Designing a small helical binder for a HigA antitoxin

How does a small protein grip a surface that is only partly oily? The target is a HigA family addiction module antitoxin from Desulfovibrionales, and the site mixes leucines and an isoleucine with acids, bases and hydroxyl groups. Polar groups like these are already comfortable in water, so a binder that covers them needs to offer well-placed partners in return. Every structure and binding effect described here is inferred by computation; none is observed in an experiment.

The target sequence is: MATTRKPTHPGCIIRHDYIEPLGLTVTGLAEHLGISRKHLSQVLHERSKVTSGLALRLARAFNTTPELWLNLQRKVDLWEAERDTPDLDKVSPLPGVAEDGTEAR

The starting binder, with 81 residues, is: PSEKEKREILEEILSAVLEIREMDSPADKVEALDAVINGLGIFHKQILYLLNVLRNAIAAGEPDTSPSFDNLIAMTEDALA

Predicted structure:
């Protein structure tokens, strides 16, 4: 997909790939994860990010890696940051830094 | 399966899913997804789960399956890294 499209938020994945197919409730999933229903709802509606702690809980609950959740969140964060970060184009590589030629890591 | 065989299976899944995404017919997509699910020695539990979620969503006539394709592709790419 082109870089002009917003990456899929982890909350969308939780809704479409887990909650809906498994017939879960938001309240029941929040209890299972050990977080408040309000916190889970905020993530599901893309108003809060998936933190490392939540990624670990999701990985346990859904039998995934925690990296799945963090990588999805990272793509969203970077996409938003590229649009919201002033003066980014003024930051150039330092002299003598090995050129990677790939993503900004 | 060996680590080489695991990588080859994951690459085949990724290639197939990308091709299936571009098909015009939901019935053709379901048939192709069934072939992937049943025909590959899928060792990756989460990828198998997502393949079935995607297949069932298309079969049910879900109007927007792009999130399910995105999720499956992301998980497969993550496993290849």
């Amino acid at each position: 997909m082109a870089t002009t499209r917003k990456p899929t938020h982890p909350g969308c994945i939780i809704r479409h790939d887990y909650i809906e197919p498994l017939g879960l409730t938001v309240t029941g999933l929040a209890e299972h994860l050990g977080i408040s229903r309000k916190h889970l709802s905020q993530v599901l509606h893309e108003r809060s990010k998936v933190t490392s702690g939540l990624a670990l809980r999701l990985a346990r609950a859904f039998n995934t890696t925690p990296e799945l959740w963090l990588n999805l969140q990272r793509k969203v964060d970077l996409w938003e940051a590229e649009r919201d970060t002033p003066d980014l184009d003024k930051v150039s590589p330092l002299p003598g830094v090995a050129e990677d030629g790939t993503e900004a890591r | 399966p060996s680590e080489k065989e695991k990588r080859e299976i994951l690459e085949e899944i990724l290639s197939a899913v990308l091709e299936i995404r571009e098909m015009d017919s939901p019935a053709d997509k379901v048939e192709a997804l069934d072939a992937v699910i049943n025909g590959l020695g899928i060792f990756h539990k989460q990828i198998l789960y997502l393949l079935n979620v995607l297949r069932n969503a298309i079969a049910a006539g879900e109007p927007d399956t792009s999130p399910s394709f995105d999720n499956l592709i992301a998980m497969t790419e993550d496993a290849l890294a």

In the starting model, the binder's third and fourth helices make most of the contacts, many of them around target Asp17. All changes are made in the binder, and each variant is compared with its parent, the best design up to that point.

1. The changes p.Lys45Asn and p.Met75Glu are predicted to be strongly deleterious. No reliable complex emerges from the model. In the parent, Lys45 has no lasting contact, while Met75, in helix 4, rests against target Leu68. Putting a carboxylate beside that leucine is the likelier cost, though the changes are not tested apart. The starting design remains the parent.

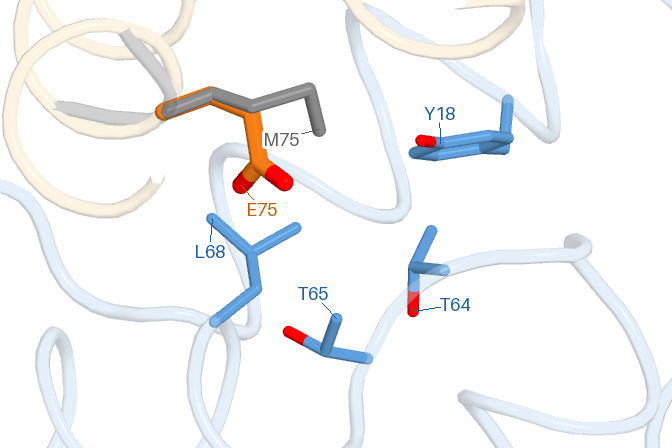
The change p.Met75Glu is overlaid on the parent's pose near target Tyr18, Thr64, Thr65 and Leu68, with the old side chain gray, the new one orange and target residues blue. Only one of the repeated predictions is pictured each time, with dashes for its possible hydrogen bonds; some don't hold up in repeat predictions, and the text doesn't count them.

2. With p.Arg21Glu and p.Asp78Asn, predicted binding is much stronger. Arg21, in helix 1, holds a positive charge close to target Arg5, and Glu21 turns that repulsion into a salt bridge. In helix 4, Asn78 hydrogen-bonds to target Thr65, where Asp78 bonds to target Asn71. The charge reversal is an appealing explanation, but either change could contribute. Both are carried forward.

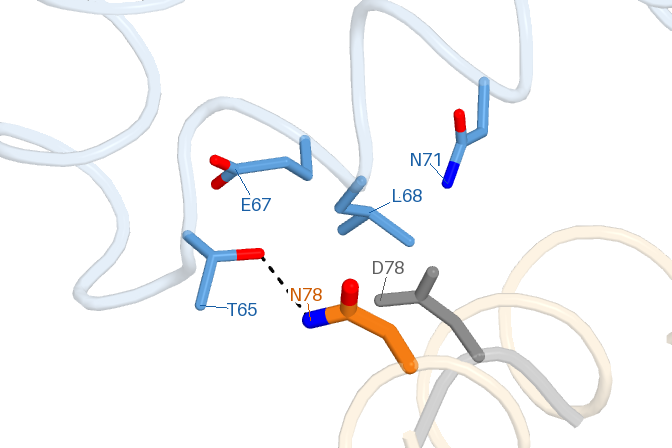
The change p.Asp78Asn is shown with target Thr65, Glu67, Leu68 and Asn71.

3. Combining p.Val53Met, p.Ser66Asn and p.Asn78Asp is expected to enhance affinity. Ser66, in helix 4, only grazes the target, whereas the longer Asn66 lies against target Arg5 and hydrogen-bonds to it. Met53, in helix 3, covers target Asp17 and Pro21 as valine does, although binder Tyr49 loses its contacts. Asp78 keeps the bond to target Thr65 despite the like charge of target Glu67 nearby. The trio becomes the parent, with credit shared.

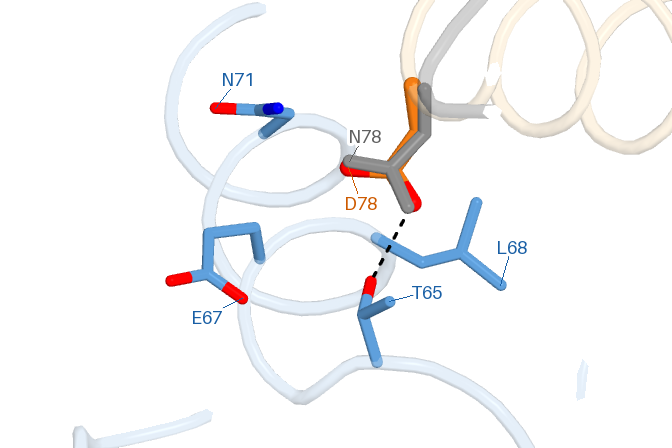
The change p.Asn78Asp appears beside target Thr65, Glu67, Leu68 and Asn71.

4. Introducing p.Asp70Trp and p.Ala74Trp in helix 4 brings a large predicted loss. The model cannot place this binder with confidence. The parent's Asp70 forms a salt bridge with target Arg5 and hydrogen-bonds to both the backbone and side chain of target Thr8, while Ala74 nestles against target Leu72. Tryptophan cannot reproduce that polar network and may crowd either position. The parent stays.

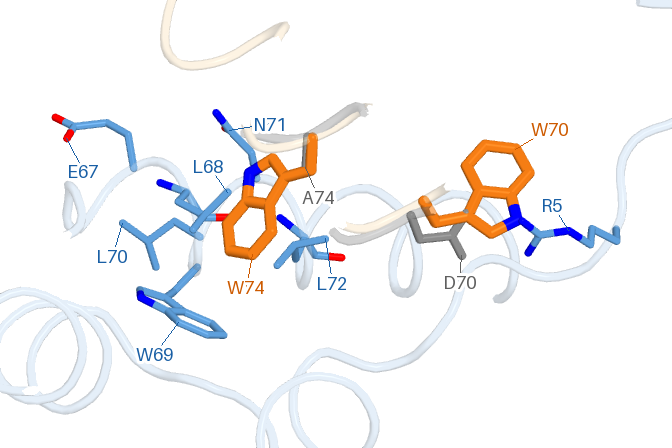
The changes p.Asp70Trp and p.Ala74Trp are overlaid on the parent's pose near target Arg5, Leu68, Asn71 and Leu72.

5. The pair p.Gln46Lys and p.Asp70Ser is expected to hurt badly. The binding arrangement becomes uncertain. In the parent, Gln46 reaches from helix 3 to hydrogen-bond with the backbone of target Phe62 and Asn63, which lysine may do less well. Serine is small and uncharged, so bulk alone seems unlikely to explain trouble at position 70. Neither change is kept.

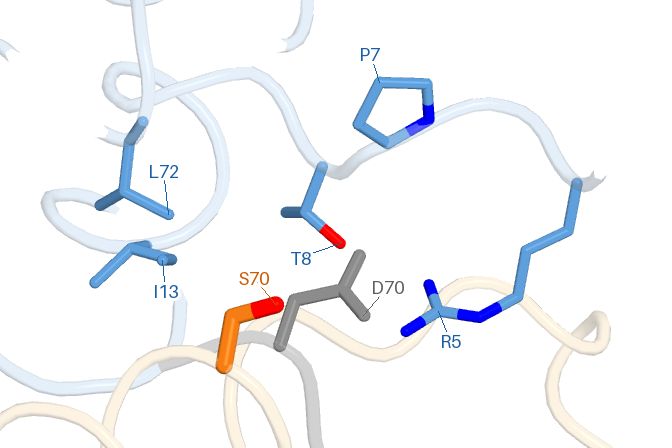
The change p.Asp70Ser is shown with target Arg5, Pro7, Thr8 and Ile13.

6. Predicted binding is far weaker with p.Leu50Met and p.Asn66Leu. Met50, in helix 3, settles against target Asp17, which the parent's leucine only brushes. Leu66, however, has no amide to hydrogen-bond with target Arg5 and finds no stable partner. Binder Glu62 also loses its bond to target His16. These polar losses plausibly outweigh the extra packing, and the parent stands.

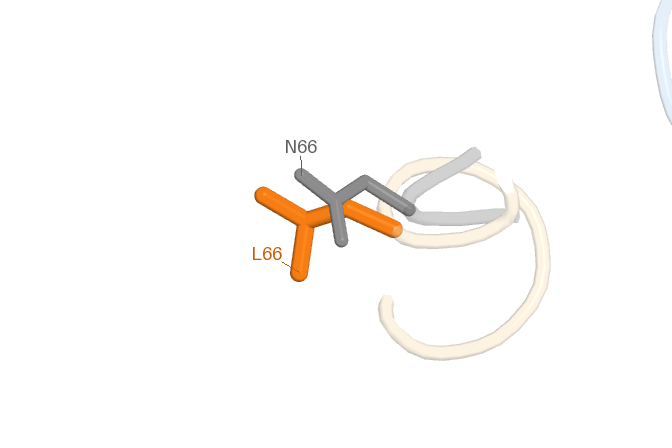
The change p.Asn66Leu is shown with the old binder laid onto the new pose and no target residue near enough to draw.

7. Together, p.Glu21Arg, p.Asp64Glu and p.Phe69His are predicted to be highly deleterious. No trustworthy pose is found. Arg21 gives up the salt bridge and would again set a positive charge near target Arg5. The parent's loop residue Asp64 only skims target His16, and Phe69 in helix 4 has no persistent target contact, so contacts say little about those changes. All are dropped.

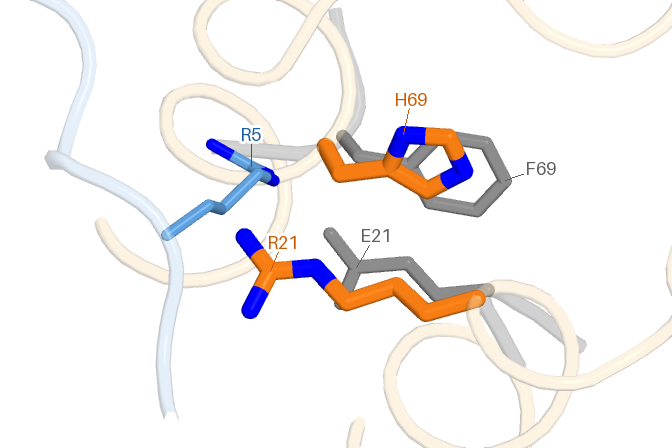
The changes p.Glu21Arg and p.Phe69His are overlaid on the parent's pose with target Arg5.

8. Making p.Glu21Asp and p.Asp70Gln is expected to reduce affinity sharply. The complex is no longer modelled confidently. Both original residues form salt bridges with target Arg5. Asp21 keeps the charge with a shorter reach, and Gln70 can hydrogen-bond but is neutral, so both bridges may be compromised at once. The parent is retained.

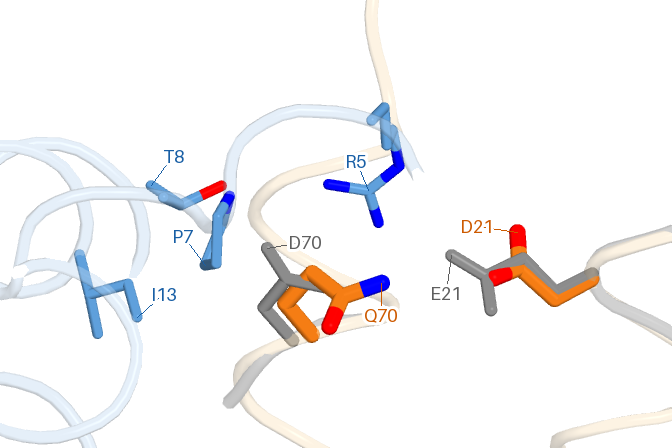
The changes p.Asp70Gln and p.Glu21Asp are overlaid on the parent's pose near target Arg5, Pro7, Thr8 and Ile13.

9. For p.Asn66Glu, p.Pro67Gln and p.Asp70Leu, the result is a large predicted loss. The binder has no dependable placement. In the parent, the ring of Pro67 fits against target Thr8, Cys12 and His16 near the start of helix 4, and a flexible glutamine may fit less well. Leu70 removes the carboxylate serving target Arg5 and Thr8, and a new acid at position 66 does not appear to compensate. Nothing carries forward.

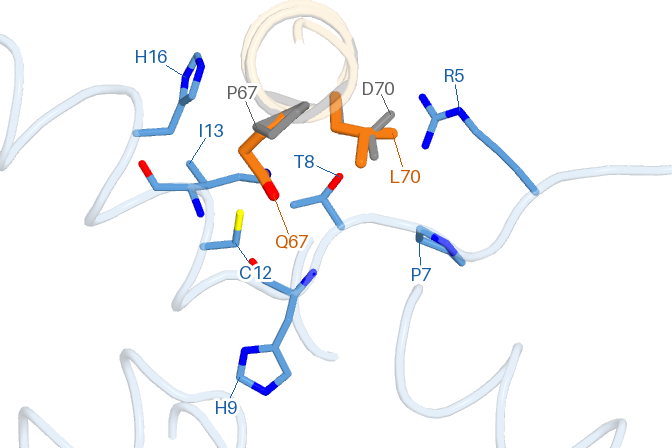
The changes p.Pro67Gln and p.Asp70Leu are overlaid on the parent's pose near target Arg5, Thr8, Cys12 and His16.

10. The changes p.Asp70Ala and p.Asp78Asn are expected to hurt severely. Again the model offers no convincing complex. Asn78 is compatible with the bond to target Thr65 in variant 2, so suspicion falls on Ala70, whose methyl group supplies neither charge nor hydrogen bonds. The parent is unchanged.

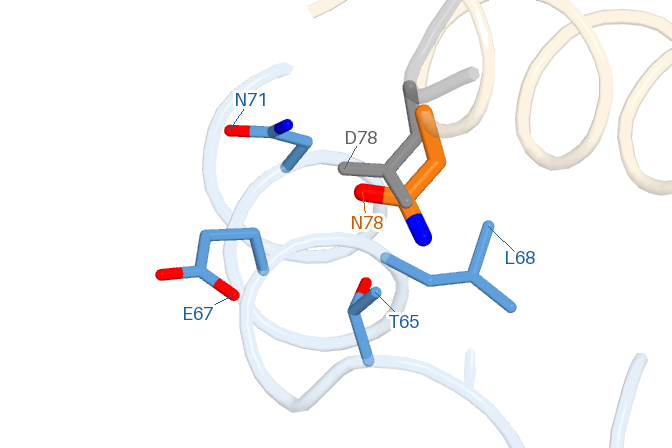
The change p.Asp78Asn is overlaid on the parent's pose beside target Thr65, Glu67, Leu68 and Asn71.

11. The combination of p.Met53Val and p.Glu62Asp is predicted to be beneficial. Val53 still covers target Asp17 and Pro21, and the shorter loop residue Asp62 still hydrogen-bonds to target His16. Binder Tyr49 regains its bond to the backbone of target Asp17 and its contact with target Tyr18, perhaps because valine leaves it more room. Asn66 loses its hydrogen bond to target Arg5 but stays in contact. Both changes enter the new parent.

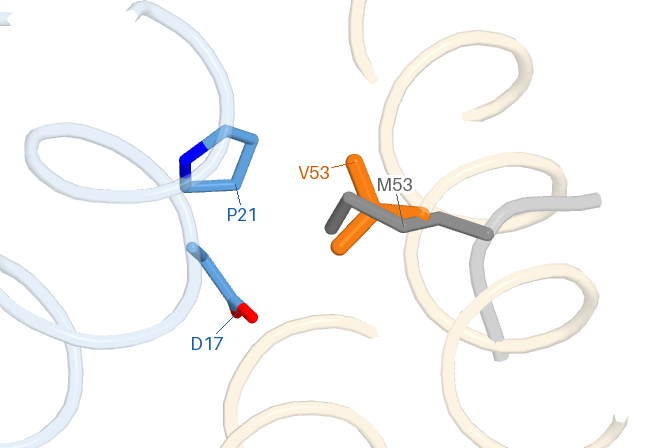
The change p.Met53Val is shown with target Asp17 and Pro21.

12. With p.Asp62Arg and p.Asp70Gly, predicted binding is much weaker. The binder shifts, and Arg62 forms a salt bridge with target Glu20 in place of the bond to target His16. Gly70, lacking a side chain, makes only glancing contact with target Arg5 and Thr8, and may also loosen the helix. The new bridge seems a poor trade, and the variant is set aside.

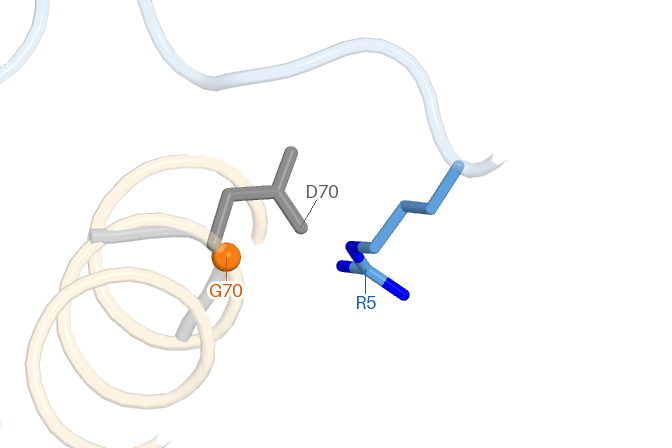
The change p.Asp70Gly is shown near target Arg5, with the old binder laid onto the new pose.

13. A large predicted loss follows p.Tyr49His and p.Glu77Asp. In helix 3, His49 preserves the bond to the backbone of target Asp17 and the contact with target Tyr18, but the smaller ring misses target Leu22. In helix 4, Asp77 loses the salt bridge that Glu77 makes with target Lys75. Both positions may need the reach of the longer side chain, which the parent keeps.

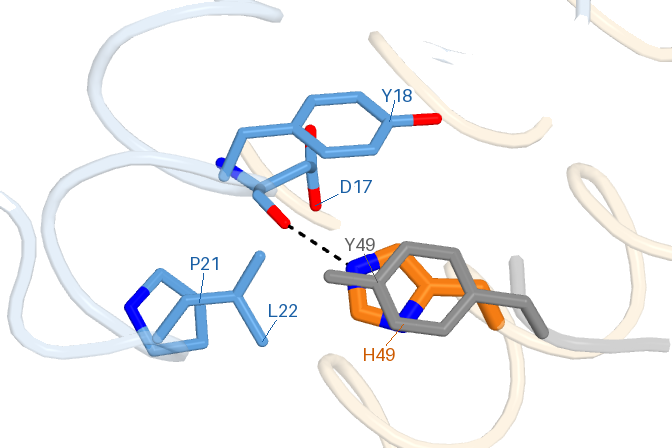
The change p.Tyr49His appears with target Asp17, Tyr18, Pro21 and Leu22.

14. The pair p.Leu50Arg and p.Ser68Tyr is predicted to be roughly neutral. Arg50 turns simple contact with target Asp17 into a salt bridge and also meets target Tyr18. In helix 4, Tyr68 leans on target His16 and Asp17 but gives up serine's hydrogen bonds to them, and binder Tyr49 loses contacts too. Gains and losses may cancel, and the parent stays.

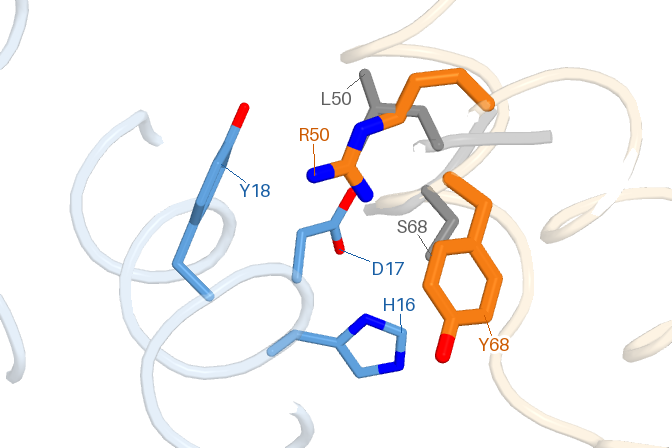
The changes p.Ser68Tyr and p.Leu50Arg are shown with target His16, Asp17 and Tyr18.

15. Introducing p.Pro67Leu and p.Glu77Tyr is expected to reduce affinity. Leu67 touches target Thr8, Cys12 and His16 just as proline does, but uncharged Tyr77 loses the bridge to target Lys75. Binder Glu21 and Asp70 also lose their salt bridges to target Arg5, possibly because the bulkier leucine disturbs that corner. Neither change is adopted.

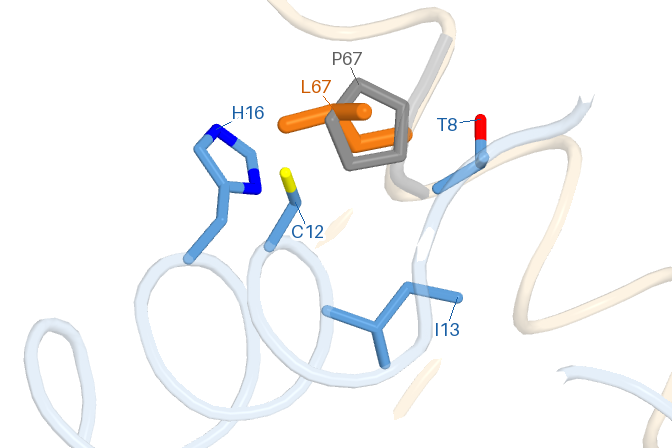
The change p.Pro67Leu is shown beside target Thr8, Cys12, Ile13 and His16.

16. Three aromatic changes, p.Gln46Phe, p.Leu50Trp and p.Asn66Trp, are predicted to be strongly deleterious. Phe46 scarcely reaches target Asn63, which glutamine rests against. Trp50 spreads from target Asp17 onto target Tyr18, while Trp66 leaves target Arg5 for target Thr8 and Cys12. Binder Tyr49 loses its contacts, suggesting that the added bulk displaces a better fit. The parent holds.

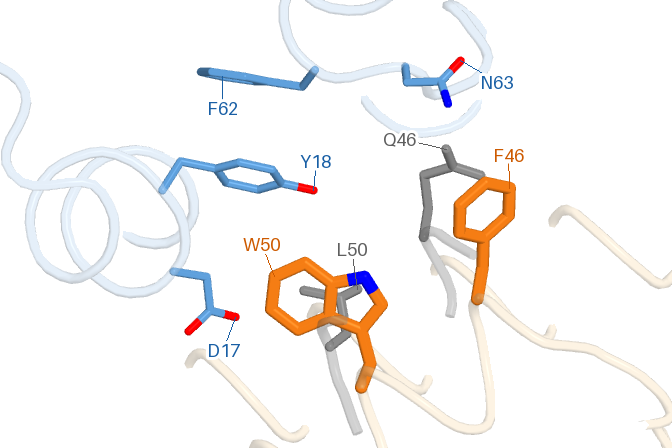
The changes p.Leu50Trp and p.Gln46Phe appear with target Asp17, Tyr18, Phe62 and Asn63.

17. Predicted binding is far weaker with p.Pro67Glu, p.Asn71Arg and p.Asp78Glu, all in helix 4. Glu67 hydrogen-bonds to target His16 but leaves target Thr8. Arg71 forms a salt bridge with target Asp17, replacing asparagine's hydrogen bonds to that residue and target Tyr18. Glu78 adds contacts around target Thr65. These attractive contacts do not explain the loss, but the binder shifts and its Tyr49 lets go of target Asp17 and Tyr18, so the longer side chains may spoil the overall fit. The changes are discarded.

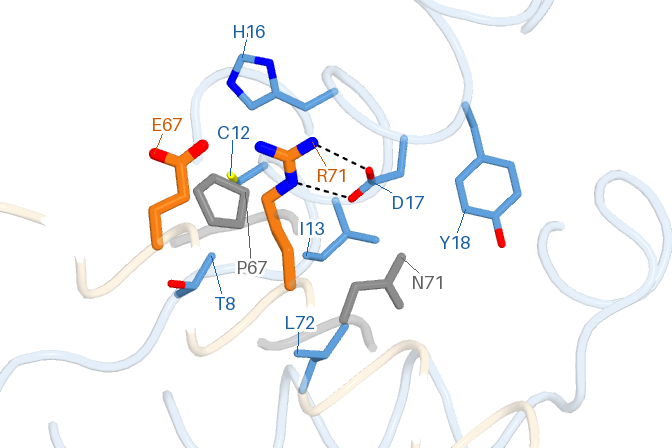
The changes p.Asn71Arg and p.Pro67Glu are shown with target Thr8, Cys12, His16, Asp17 and Tyr18.

18. The changes p.Ser68Pro and p.Asp70Ile give a large predicted loss. The model finds no credible way to seat the binder. Proline removes the hydroxyl that bonds to target His16 and Asp17 and may distort helix 4. Isoleucine cannot supply the polar contacts with target Arg5 and Thr8. The parent is kept.

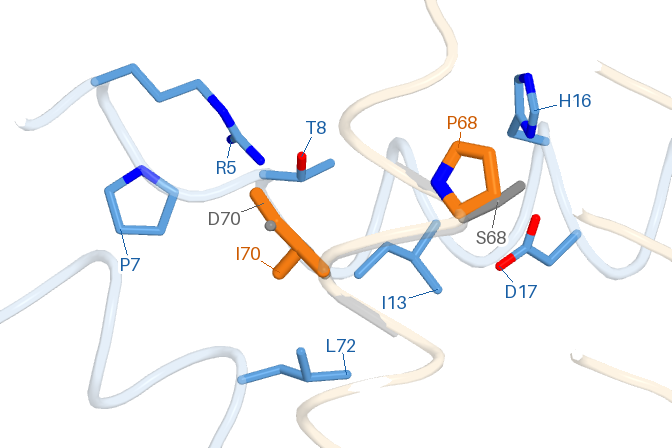
The changes p.Asp70Ile and p.Ser68Pro are overlaid on the parent's pose near target Arg5, Thr8, His16 and Asp17.

The best design overall is variant 11, which differs from the start by p.Arg21Glu, p.Glu62Asp and p.Ser66Asn. Its interface is modelled with confidence, and its predicted binding is much stronger than that of the starting design.

Its sequence is: PSEKEKREILEEILSAVLEIEEMDSPADKVEALDAVINGLGIFHKQILYLLNVLRNAIAAGDPDTNPSFDNLIAMTEDALA

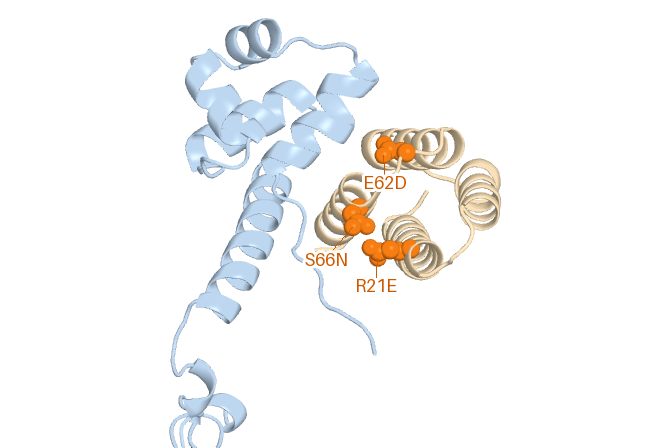
The whole final complex is shown with the target pale blue, the binder pale orange and side chains that differ from the start as orange spheres.

So what does this target want? The predictions favor acids around target Arg5: glutamate at binder position 21 and aspartate at 70, which also bonds to target Thr8. Every variant replacing Asp70 suffers a large predicted loss, although each carries another change as well. They also favor compact polar side chains in the binder, with Asn66 beside target Arg5, Asp62 and Ser68 at target His16, Asn71 at target Asp17 and Tyr18, and Asp78 at target Thr65. Binder Glu77 supplies the reach and charge for target Lys75.

For packing, the models favor binder Tyr49 across target Tyr18 and Leu22, Val53 on target Pro21, Pro67 against target Cys12, Ala74 against target Leu72 and Met75 on target Leu68. They argue against a positive charge near target Arg5, against removing the binder's salt-bridging acids, and against large side chains that gain contacts of their own while dislodging those of their neighbors.